The target is an ArsR family transcriptional regulator from Pseudomonadota.

Target sequence: MTEPDVFRALADPTRRAVFERLSTAEMTVSDLTRGFAVSQPAISQHLAVLKGAGMVAERREGRQAWYRAAPGALEGLEAWVARYRTFWPERIEALKDVLRNMEDGEMDE

Starting binder: DDEEEEAAAAADADTYATATAFFAQALFALFTSSDDPSAISDVGVKINQKLNSQPPKKRKKIKKIFKKQLKRLLS

Structure prediction before any mutation:
Amino acid sequence: MTEPDVFRALADPTRRAVFERLSTAEMTVSDLTRGFAVSQPAISQHLAVLKGAGMVAERREGRQAWYRAAPGALEGLEAWVARYRTFWPERIEALKDVLRNMEDGEMDE
Amino acid sequence: DDEEEEAAAAADADTYATATAFFAQALFALFTSSDDPSAISDVGVKINQKLNSQPPKKRKKIKKIFKKQLKRLLS
């Protein structure tokens, strides 16, 4: 059984930060490069890894490539968690607590 | 079904992608954290804090999609 590509793709802190920014807005390589103290080729390499893992999608418009978080980023990770949930009881309980706290918070909305 | 229709109606493609990416990051953080119960609990608290800090205009939709994905995982 193979660890989800998502874990490998998110192992690098800079790559996690890139993915986080793309989870809030569609961006170009230039947009992303301005937000980090790394080169544009380095940003492009991070995007290639994320794209290869299915975590971001590329859309070309004219001469620019736009990137966004991909809708299917979750599939491999979700399947892995579901398959091995009995090995991680504390982490599953933490997820249940997250859900419980969300439902409690809905009363404030 | 009502939950599936409601999630689709609450999201445009951008909002759905944001919620999905956040859910993936939450799972990553939780399942790569140390085995220490305190550390695991702290990650769970941070997940809720980040959900509550989403931009006001999209917060309800993101939380709704995230909750549906979480319920599916835990079902």

All structures and binding changes described here are computational predictions, not observations.

What happens to binding when the binder carries A21R, F28L and F66H?

Prediction: Binding probably deteriorates sharply. In the starting design, binder Ala21 sits against target Phe19 and Ser23, Phe28 against target Phe7, Leu10 and Arg16, and Phe66 against target Met102. The mutant has no reliable pose, so the cause is unclear. The starting design remains the parent sequence, the best so far and the basis for the next mutant.

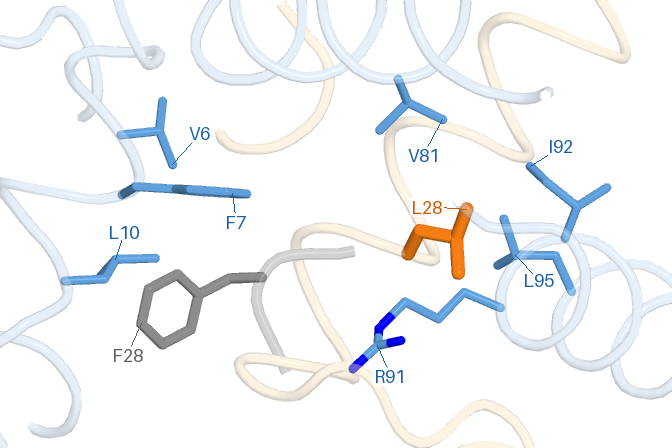
F28L, laid onto the parent's pose near target Phe7, Leu10 and Val81, with the old side chain gray, the new one orange and target residues blue. Only one of the repeated predictions is pictured each time, with dashes for its possible hydrogen bonds; the description keeps to bonds found in a majority of the models.

Any binding penalty from D14K, L51I and L73M?

Prediction: Yes, a penalty. Binder Asp14 only grazes the target, but Leu51 meets target Met102, and Leu73 lies against target Glu78 and Val81. Reshaping either leucine could spoil the fit, though the mutant's placement is too uncertain to tell. The parent sequence stays.

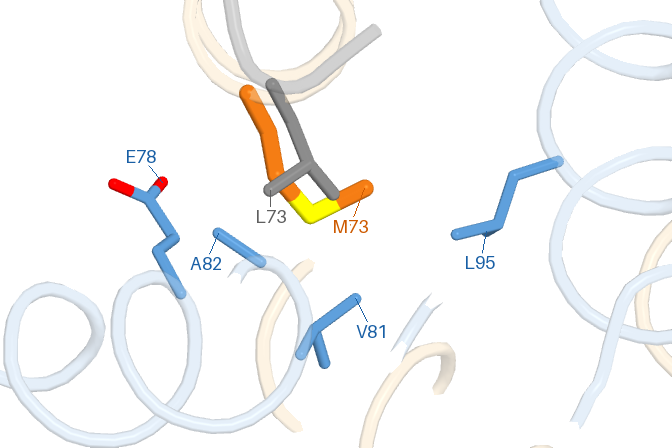
L73M beside target Glu78, Val81, Ala82 and Leu95.

If the binder carried F28W, would its binding get stronger?

Prediction: No, it would weaken instead. Tryptophan keeps target Leu10 and Arg16 but loses Phe7. Some contacts form elsewhere, while binder Thr18, Ala21 and Phe23 each lose an interaction, suggesting that the larger ring unsettles helix 1 in this sequence. The substitution is dropped.

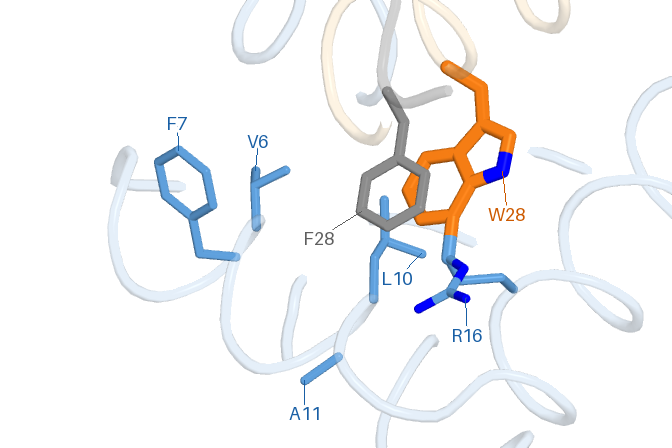
F28W near target Phe7, Leu10 and Arg16.

Do F31I, S41R and K71R leave binding unchanged?

Prediction: No, binding goes up. The pose shifts. Binder Ile31 keeps target Phe7, Trp80 and Val81, gives up Trp88 and Leu95, gains Leu77, and hydrogen-bonds to target Arg91 through its own backbone. Where binder Ser41 had no lasting contact, arginine reaches target Ala94 and forms a salt bridge with Asp97. Binder Arg71 preserves the lysine's contacts with target Leu99 and Glu103. Repacking and the new charge pair may both contribute. This mutant becomes the parent sequence.

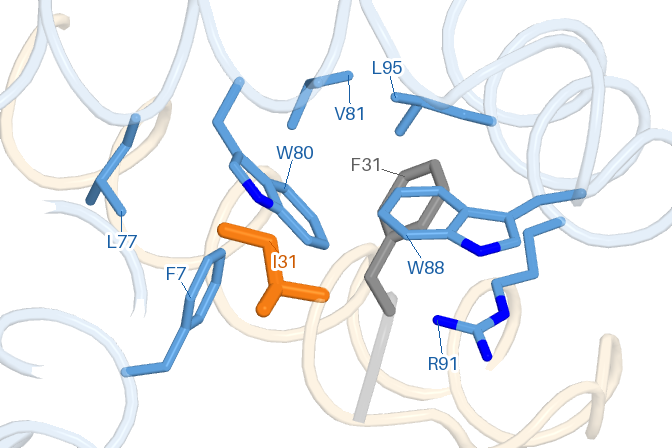
F31I among target Phe7, Leu77, Trp80, Val81 and Arg91.

Please excuse the basic question, but what does A17G do to affinity?

Prediction: Raises it. Alanine and glycine both just brush target Ser23 and Thr24, while binder Ala24 trades target Leu74 for Phe19. Removing a methyl group may let the helix settle differently, but the contacts offer no clear explanation. A17G is carried forward.

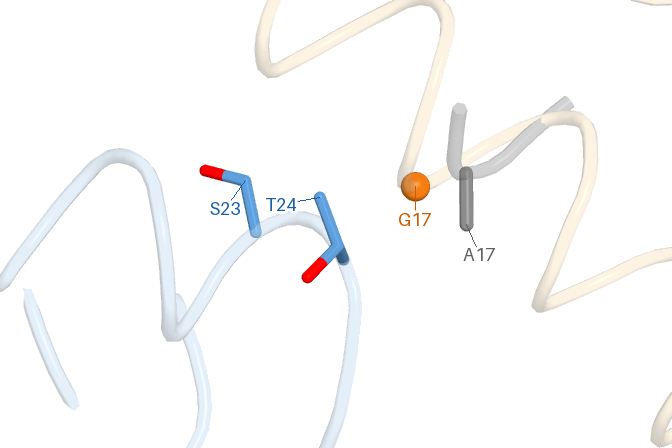
A17G opposite target Ser23 and Thr24.

Do F23Y and Q25R help or hurt?

Prediction: They help. Binder Tyr23 keeps the phenylalanine's contacts with target Leu74 and Glu78 and adds a hydrogen bond to Glu78. Binder Arg25 lies against target Glu20, as glutamine did, and adds a salt bridge. Each gives an acidic side chain a polar partner, a plausible source of the gain, though their shares are unknown. Both join the parent sequence.

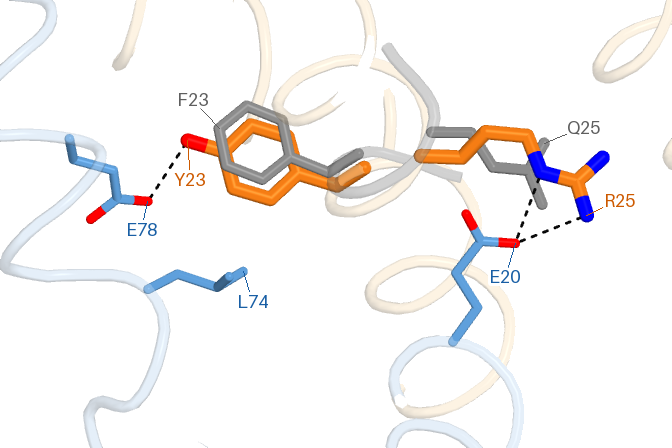
F23Y and Q25R with target Glu20, Leu74 and Glu78.

What happens to binding when the binder carries L30Y?

Prediction: It probably stays level. Like leucine, tyrosine contacts target Val81, Arg91, Ile92 and Leu95, but it exchanges Trp88 for Trp80. Neighbouring binder Ile31 loses target Val81 and its hydrogen bond to Arg91. The larger ring seems to rearrange the packing without improving it, and Leu30 stays.

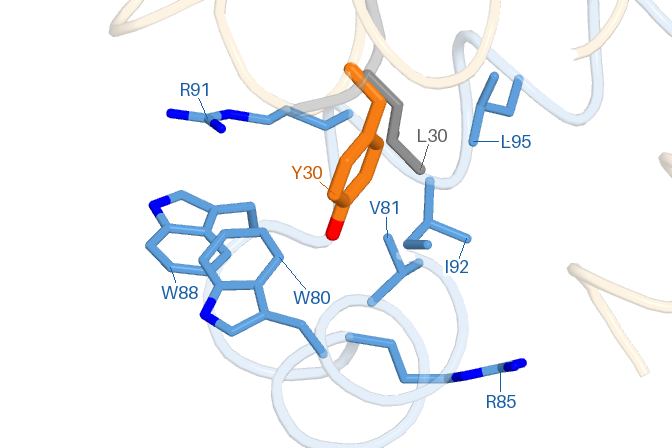
L30Y among target Trp80, Val81, Trp88, Arg91, Ile92 and Leu95.

Any binding penalty from L51V?

Prediction: None, and no bonus either. The shorter valine loses steady contact with target Met102, while binder Phe66 picks up target Val98. Other binder residues also surround Met102, which may make this contact dispensable. The parent sequence keeps Leu51.

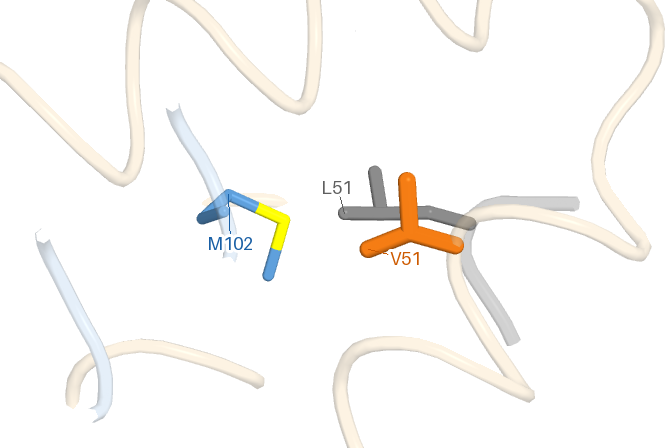
L51V near target Met102.

If the binder carried R25H, I40M and K63E, would it bind more strongly?

Prediction: No, it would weaken greatly. Binder His25 has a hydrogen bond to target Glu20 in place of the salt bridge. Met40 keeps target Ala94 and Leu95 but loses Arg91, and binder Glu63 lacks the lysine's hydrogen bond to the backbone of target Met102. Binder Arg41 also parts from target Asp97. Losing positive charge near acidic surfaces is a likely contributor. None of these substitutions is kept.

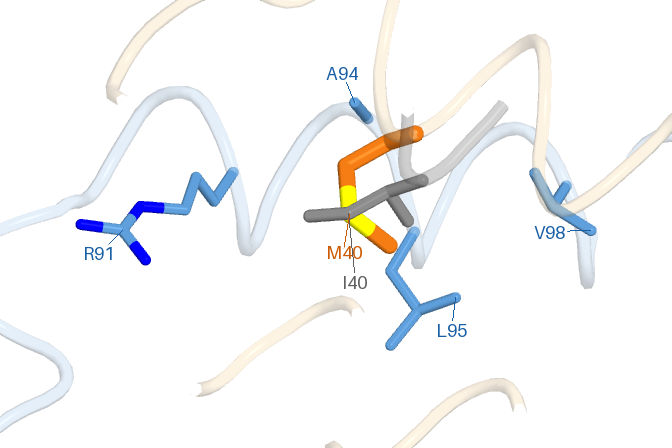
I40M beside target Arg91, Ala94, Leu95 and Val98.

Do L27M, L30H and I40M leave binding unchanged?

Prediction: No, binding goes far down. In the parent sequence, Leu27 contacts target Leu74 and Leu77, Leu30 nestles among target Val81, Trp88, Ile92 and Leu95, and Ile40 meets target Arg91, Ala94 and Leu95. Polar histidine may suit that greasy site poorly, but the mutant has no dependable pose to confirm it. I40M again appears in a much poorer mutant, though never alone. The parent sequence stands.

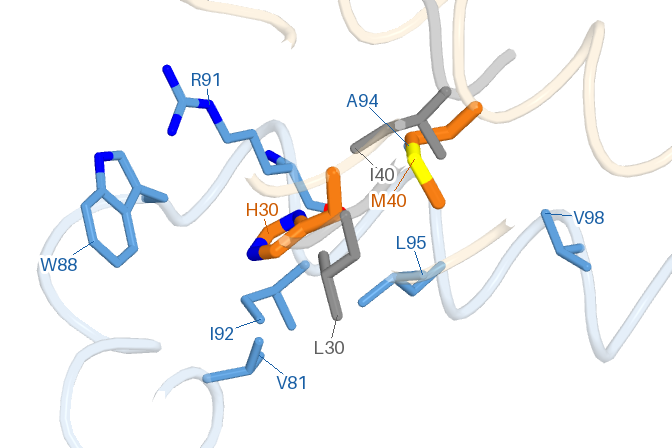
L30H and I40M near target Val81, Trp88, Arg91, Ile92 and Leu95.

What do T20I, A24F and F28W do to affinity for the target?

Prediction: They raise it. Binder Ile20, like the threonine, only skims the target. Binder Ala24 touched target Phe19 and Leu74; phenylalanine also reaches Leu10, Arg16, Glu20 and Leu77. Binder Trp28 keeps target Leu10, Arg16 and Leu77 and gains Phe7, while giving up Phe19, Met55 and Leu74. The two rings appear to share one largely hydrophobic surface. F28W alone was unfavorable earlier, so its effect may depend on its neighbours and the pose. All three enter the parent sequence.

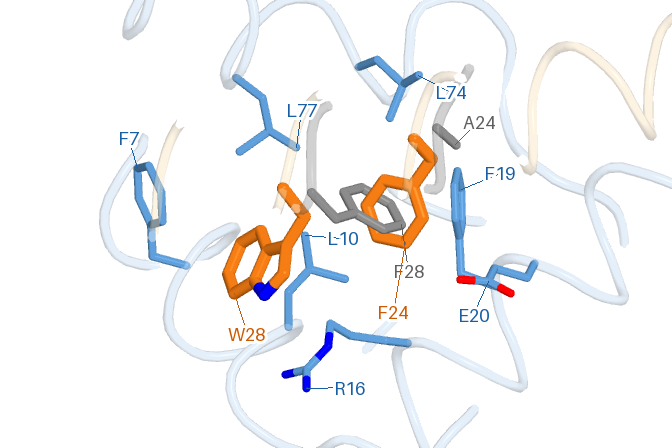
F28W and A24F against target Phe7, Leu10, Arg16, Phe19, Leu74 and Leu77.

Do A21G, Y23M and I47V help or hurt?

Prediction: They hurt. Binder Gly21 loses the alanine's contact with target Glu20. Met23 keeps target Leu74 but loses Glu78, hydrogen bond included, and Val47 falls short of target Met102. The salt bridge from binder Arg41 to target Asp97 also goes. These losses may add up, and the mutant is set aside.

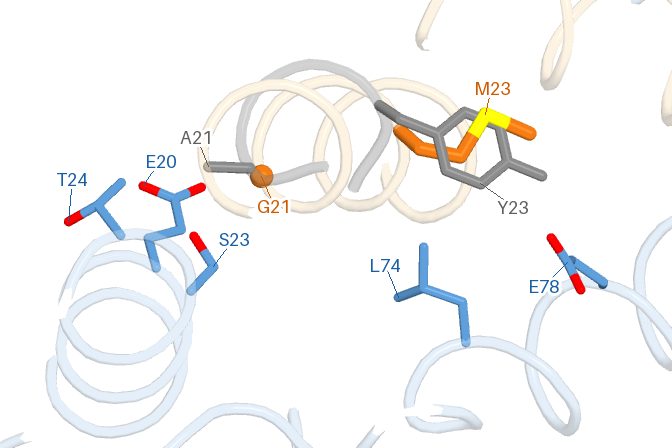
Y23M and A21G near target Glu20, Ser23, Leu74 and Glu78.

What happens to binding with Q69R?

Prediction: It probably stays level. Binder Gln69 has no stable partner, whereas arginine forms a salt bridge with target Glu78. Binder Arg72 loses its own bridge to that glutamate, so one charge pair apparently just replaces another. Gln69 stays.

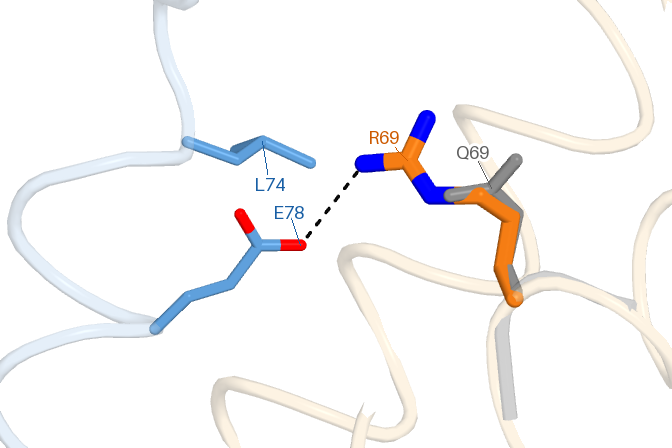
Q69R near target Leu74 and Glu78.

Any binding penalty from A13G and L73E?

Prediction: Yes, a large one. Binder position 13 loses only a faint contact with target Thr24. Binder Glu73 still lies against target Glu78 and Val81, but it brings a negative charge close to Glu78 and lacks the leucine's backbone hydrogen bond to target Arg85. Repulsion is the likeliest cause, although it is not tested separately. Neither substitution is kept.

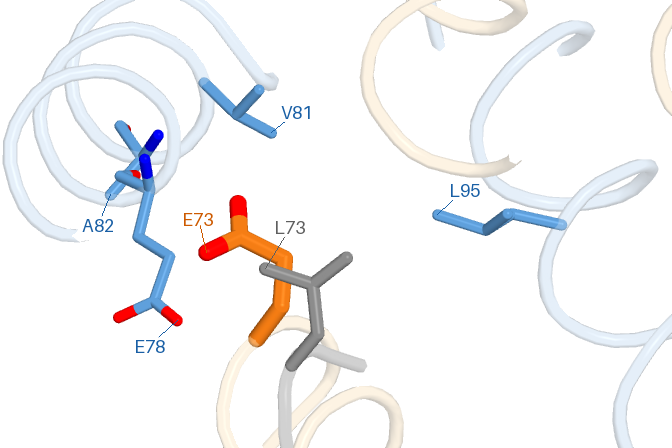
L73E beside target Glu78, Val81, Ala82 and Leu95.

If the binder carried D14R, T18I and S34G, would binding get stronger?

Prediction: No, it would stay about the same. Binder position 14 still only grazes target Thr24, and Ile18 meets it more fully than threonine did. In the binder's loop, Gly34 gains a backbone hydrogen bond to target Arg91 as Ser33 loses one. These peripheral changes seem to add little, and the parent sequence is retained.

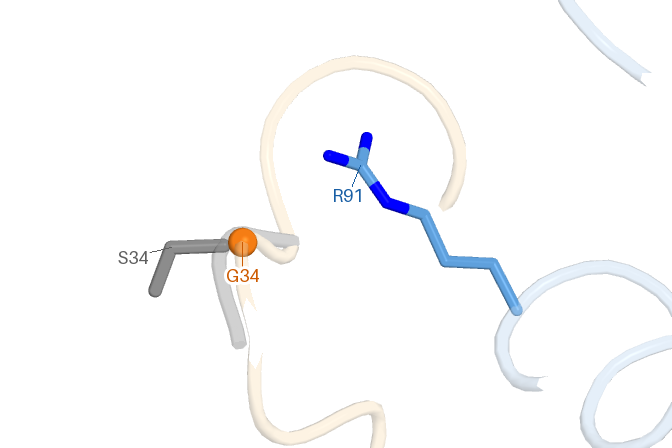
S34G next to target Arg91.

Does N48Q leave binding unchanged?

Prediction: Yes, essentially unchanged. Binder Asn48 rests against target Met102, whereas glutamine hardly reaches it. As with L51V, loosening a single contact around this methionine appears tolerable. Asn48 stays.

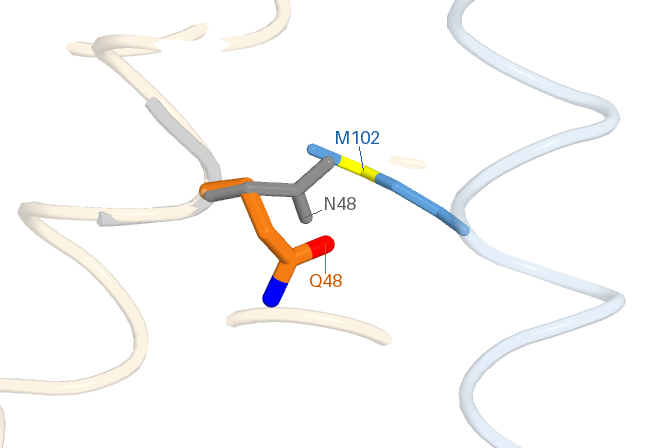
N48Q near target Met102.

What does S34G alone do to affinity?

Prediction: Leaves it about the same. Binder Ser34 makes only slight contact with target Arg91, while glycine forms a backbone hydrogen bond to it. Elsewhere, binder Arg72 loses its salt bridge to target Glu78. The extra loop bond brings no evident net benefit, so Ser34 remains.

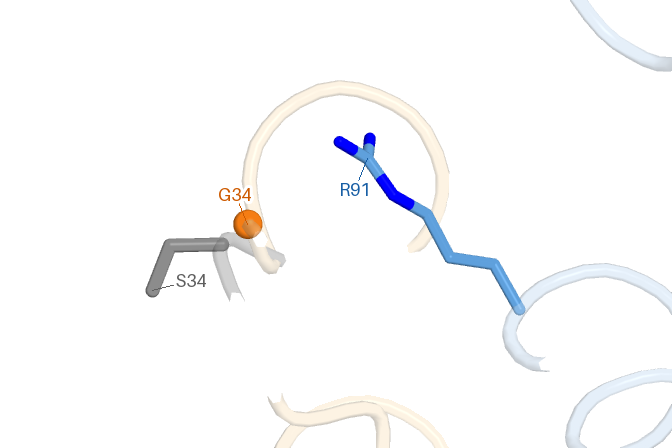
S34G and target Arg91.

Do W28F, N48W and K60G help or hurt?

Prediction: They hurt. Binder Phe28 holds target Leu10 and Arg16 but loses Phe7 and Leu77. Trp48 keeps target Met102 and adds Gly105, while binder Lys63 loses its packing against that methionine. Position 60 has no steady contact either way, though glycine can destabilize a helix. The result fits a preference for Trp28 beside Phe24 without proving it. The parent sequence is unchanged.

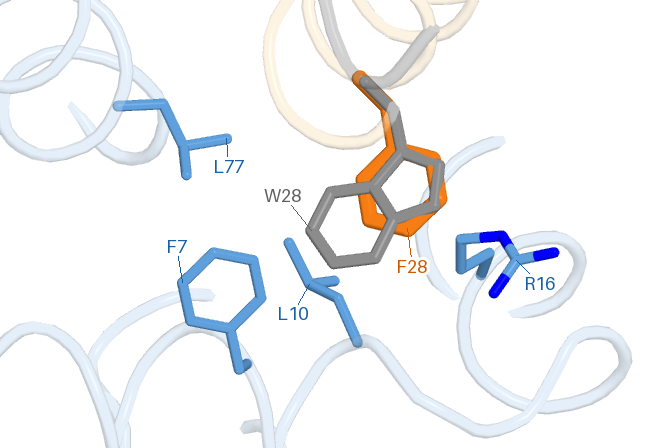
W28F near target Phe7, Leu10, Arg16 and Leu77.

What happens to binding when the binder carries F24M, I31E and K67Y?

Prediction: It probably deteriorates severely, and no trustworthy pose emerges. The substitutions remove the binder's broadly contacting Phe24 ring, put a charge where Ile31 meets target Phe7, Leu77, Trp80 and Val81, and replace a lysine lying along target Leu99, Met102 and Glu103. Burying glutamate among hydrophobic residues is usually costly, but any of the three could contribute. The mutant is discarded.

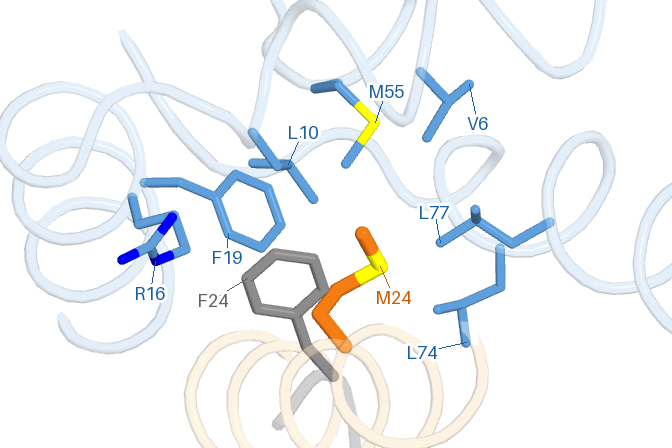
F24M near target Leu10, Arg16, Phe19, Leu74 and Leu77.

The best design overall carries A17G, T20I, F23Y, A24F, Q25R, F28W, F31I, S41R and K71R. It is predicted to bind far better than the starting design, with a confidently modelled interface.

Final binder: DDEEEEAAAAADADTYGTAIAFYFRALWALITSSDDPSAIRDVGVKINQKLNSQPPKKRKKIKKIFKKQLRRLLS

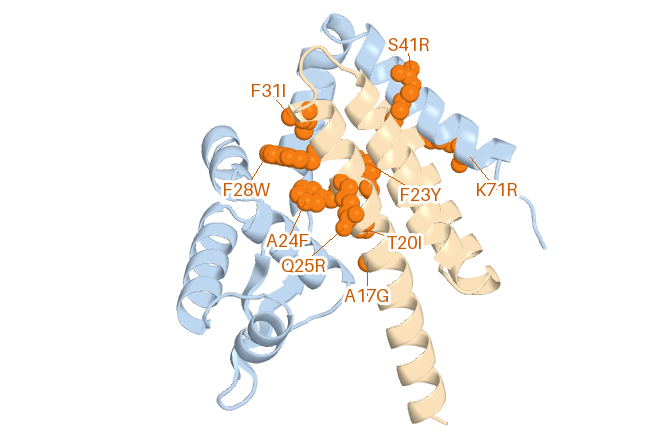
The final complex, with the target pale blue, the binder pale orange and side chains that differ from the start as orange spheres.

The predictions favor a hydrophobic face on binder helix 1. Aromatic Phe24 and Trp28 together cover target Phe7, Leu10, Arg16, Phe19 and Leu77, while Leu27, Leu30 and Ile31 extend the packing across target Leu74, Trp80, Val81, Ile92 and Leu95. From the other helices, nonpolar Ile40, Leu70 and Leu74 converge on target Leu95, and Leu73 covers target Val81. Binder backbone groups hydrogen-bond to target Arg85 and Arg91.

Around this core, the predictions favor partners for the target's acidic residues: Tyr23 for Glu78, Arg25 for Glu20, Arg41 for Asp97 and a basic residue at position 71 for Glu103. Binder positions 34, 48, 51 and 69 tolerate the single substitutions tried, and position 17 does better with glycine than alanine. Although the evidence comes from combined substitutions, the predictions argue against polar or charged side chains at binder positions 30 and 31, negative charge at 63 or 73, and trimming several interface side chains at once.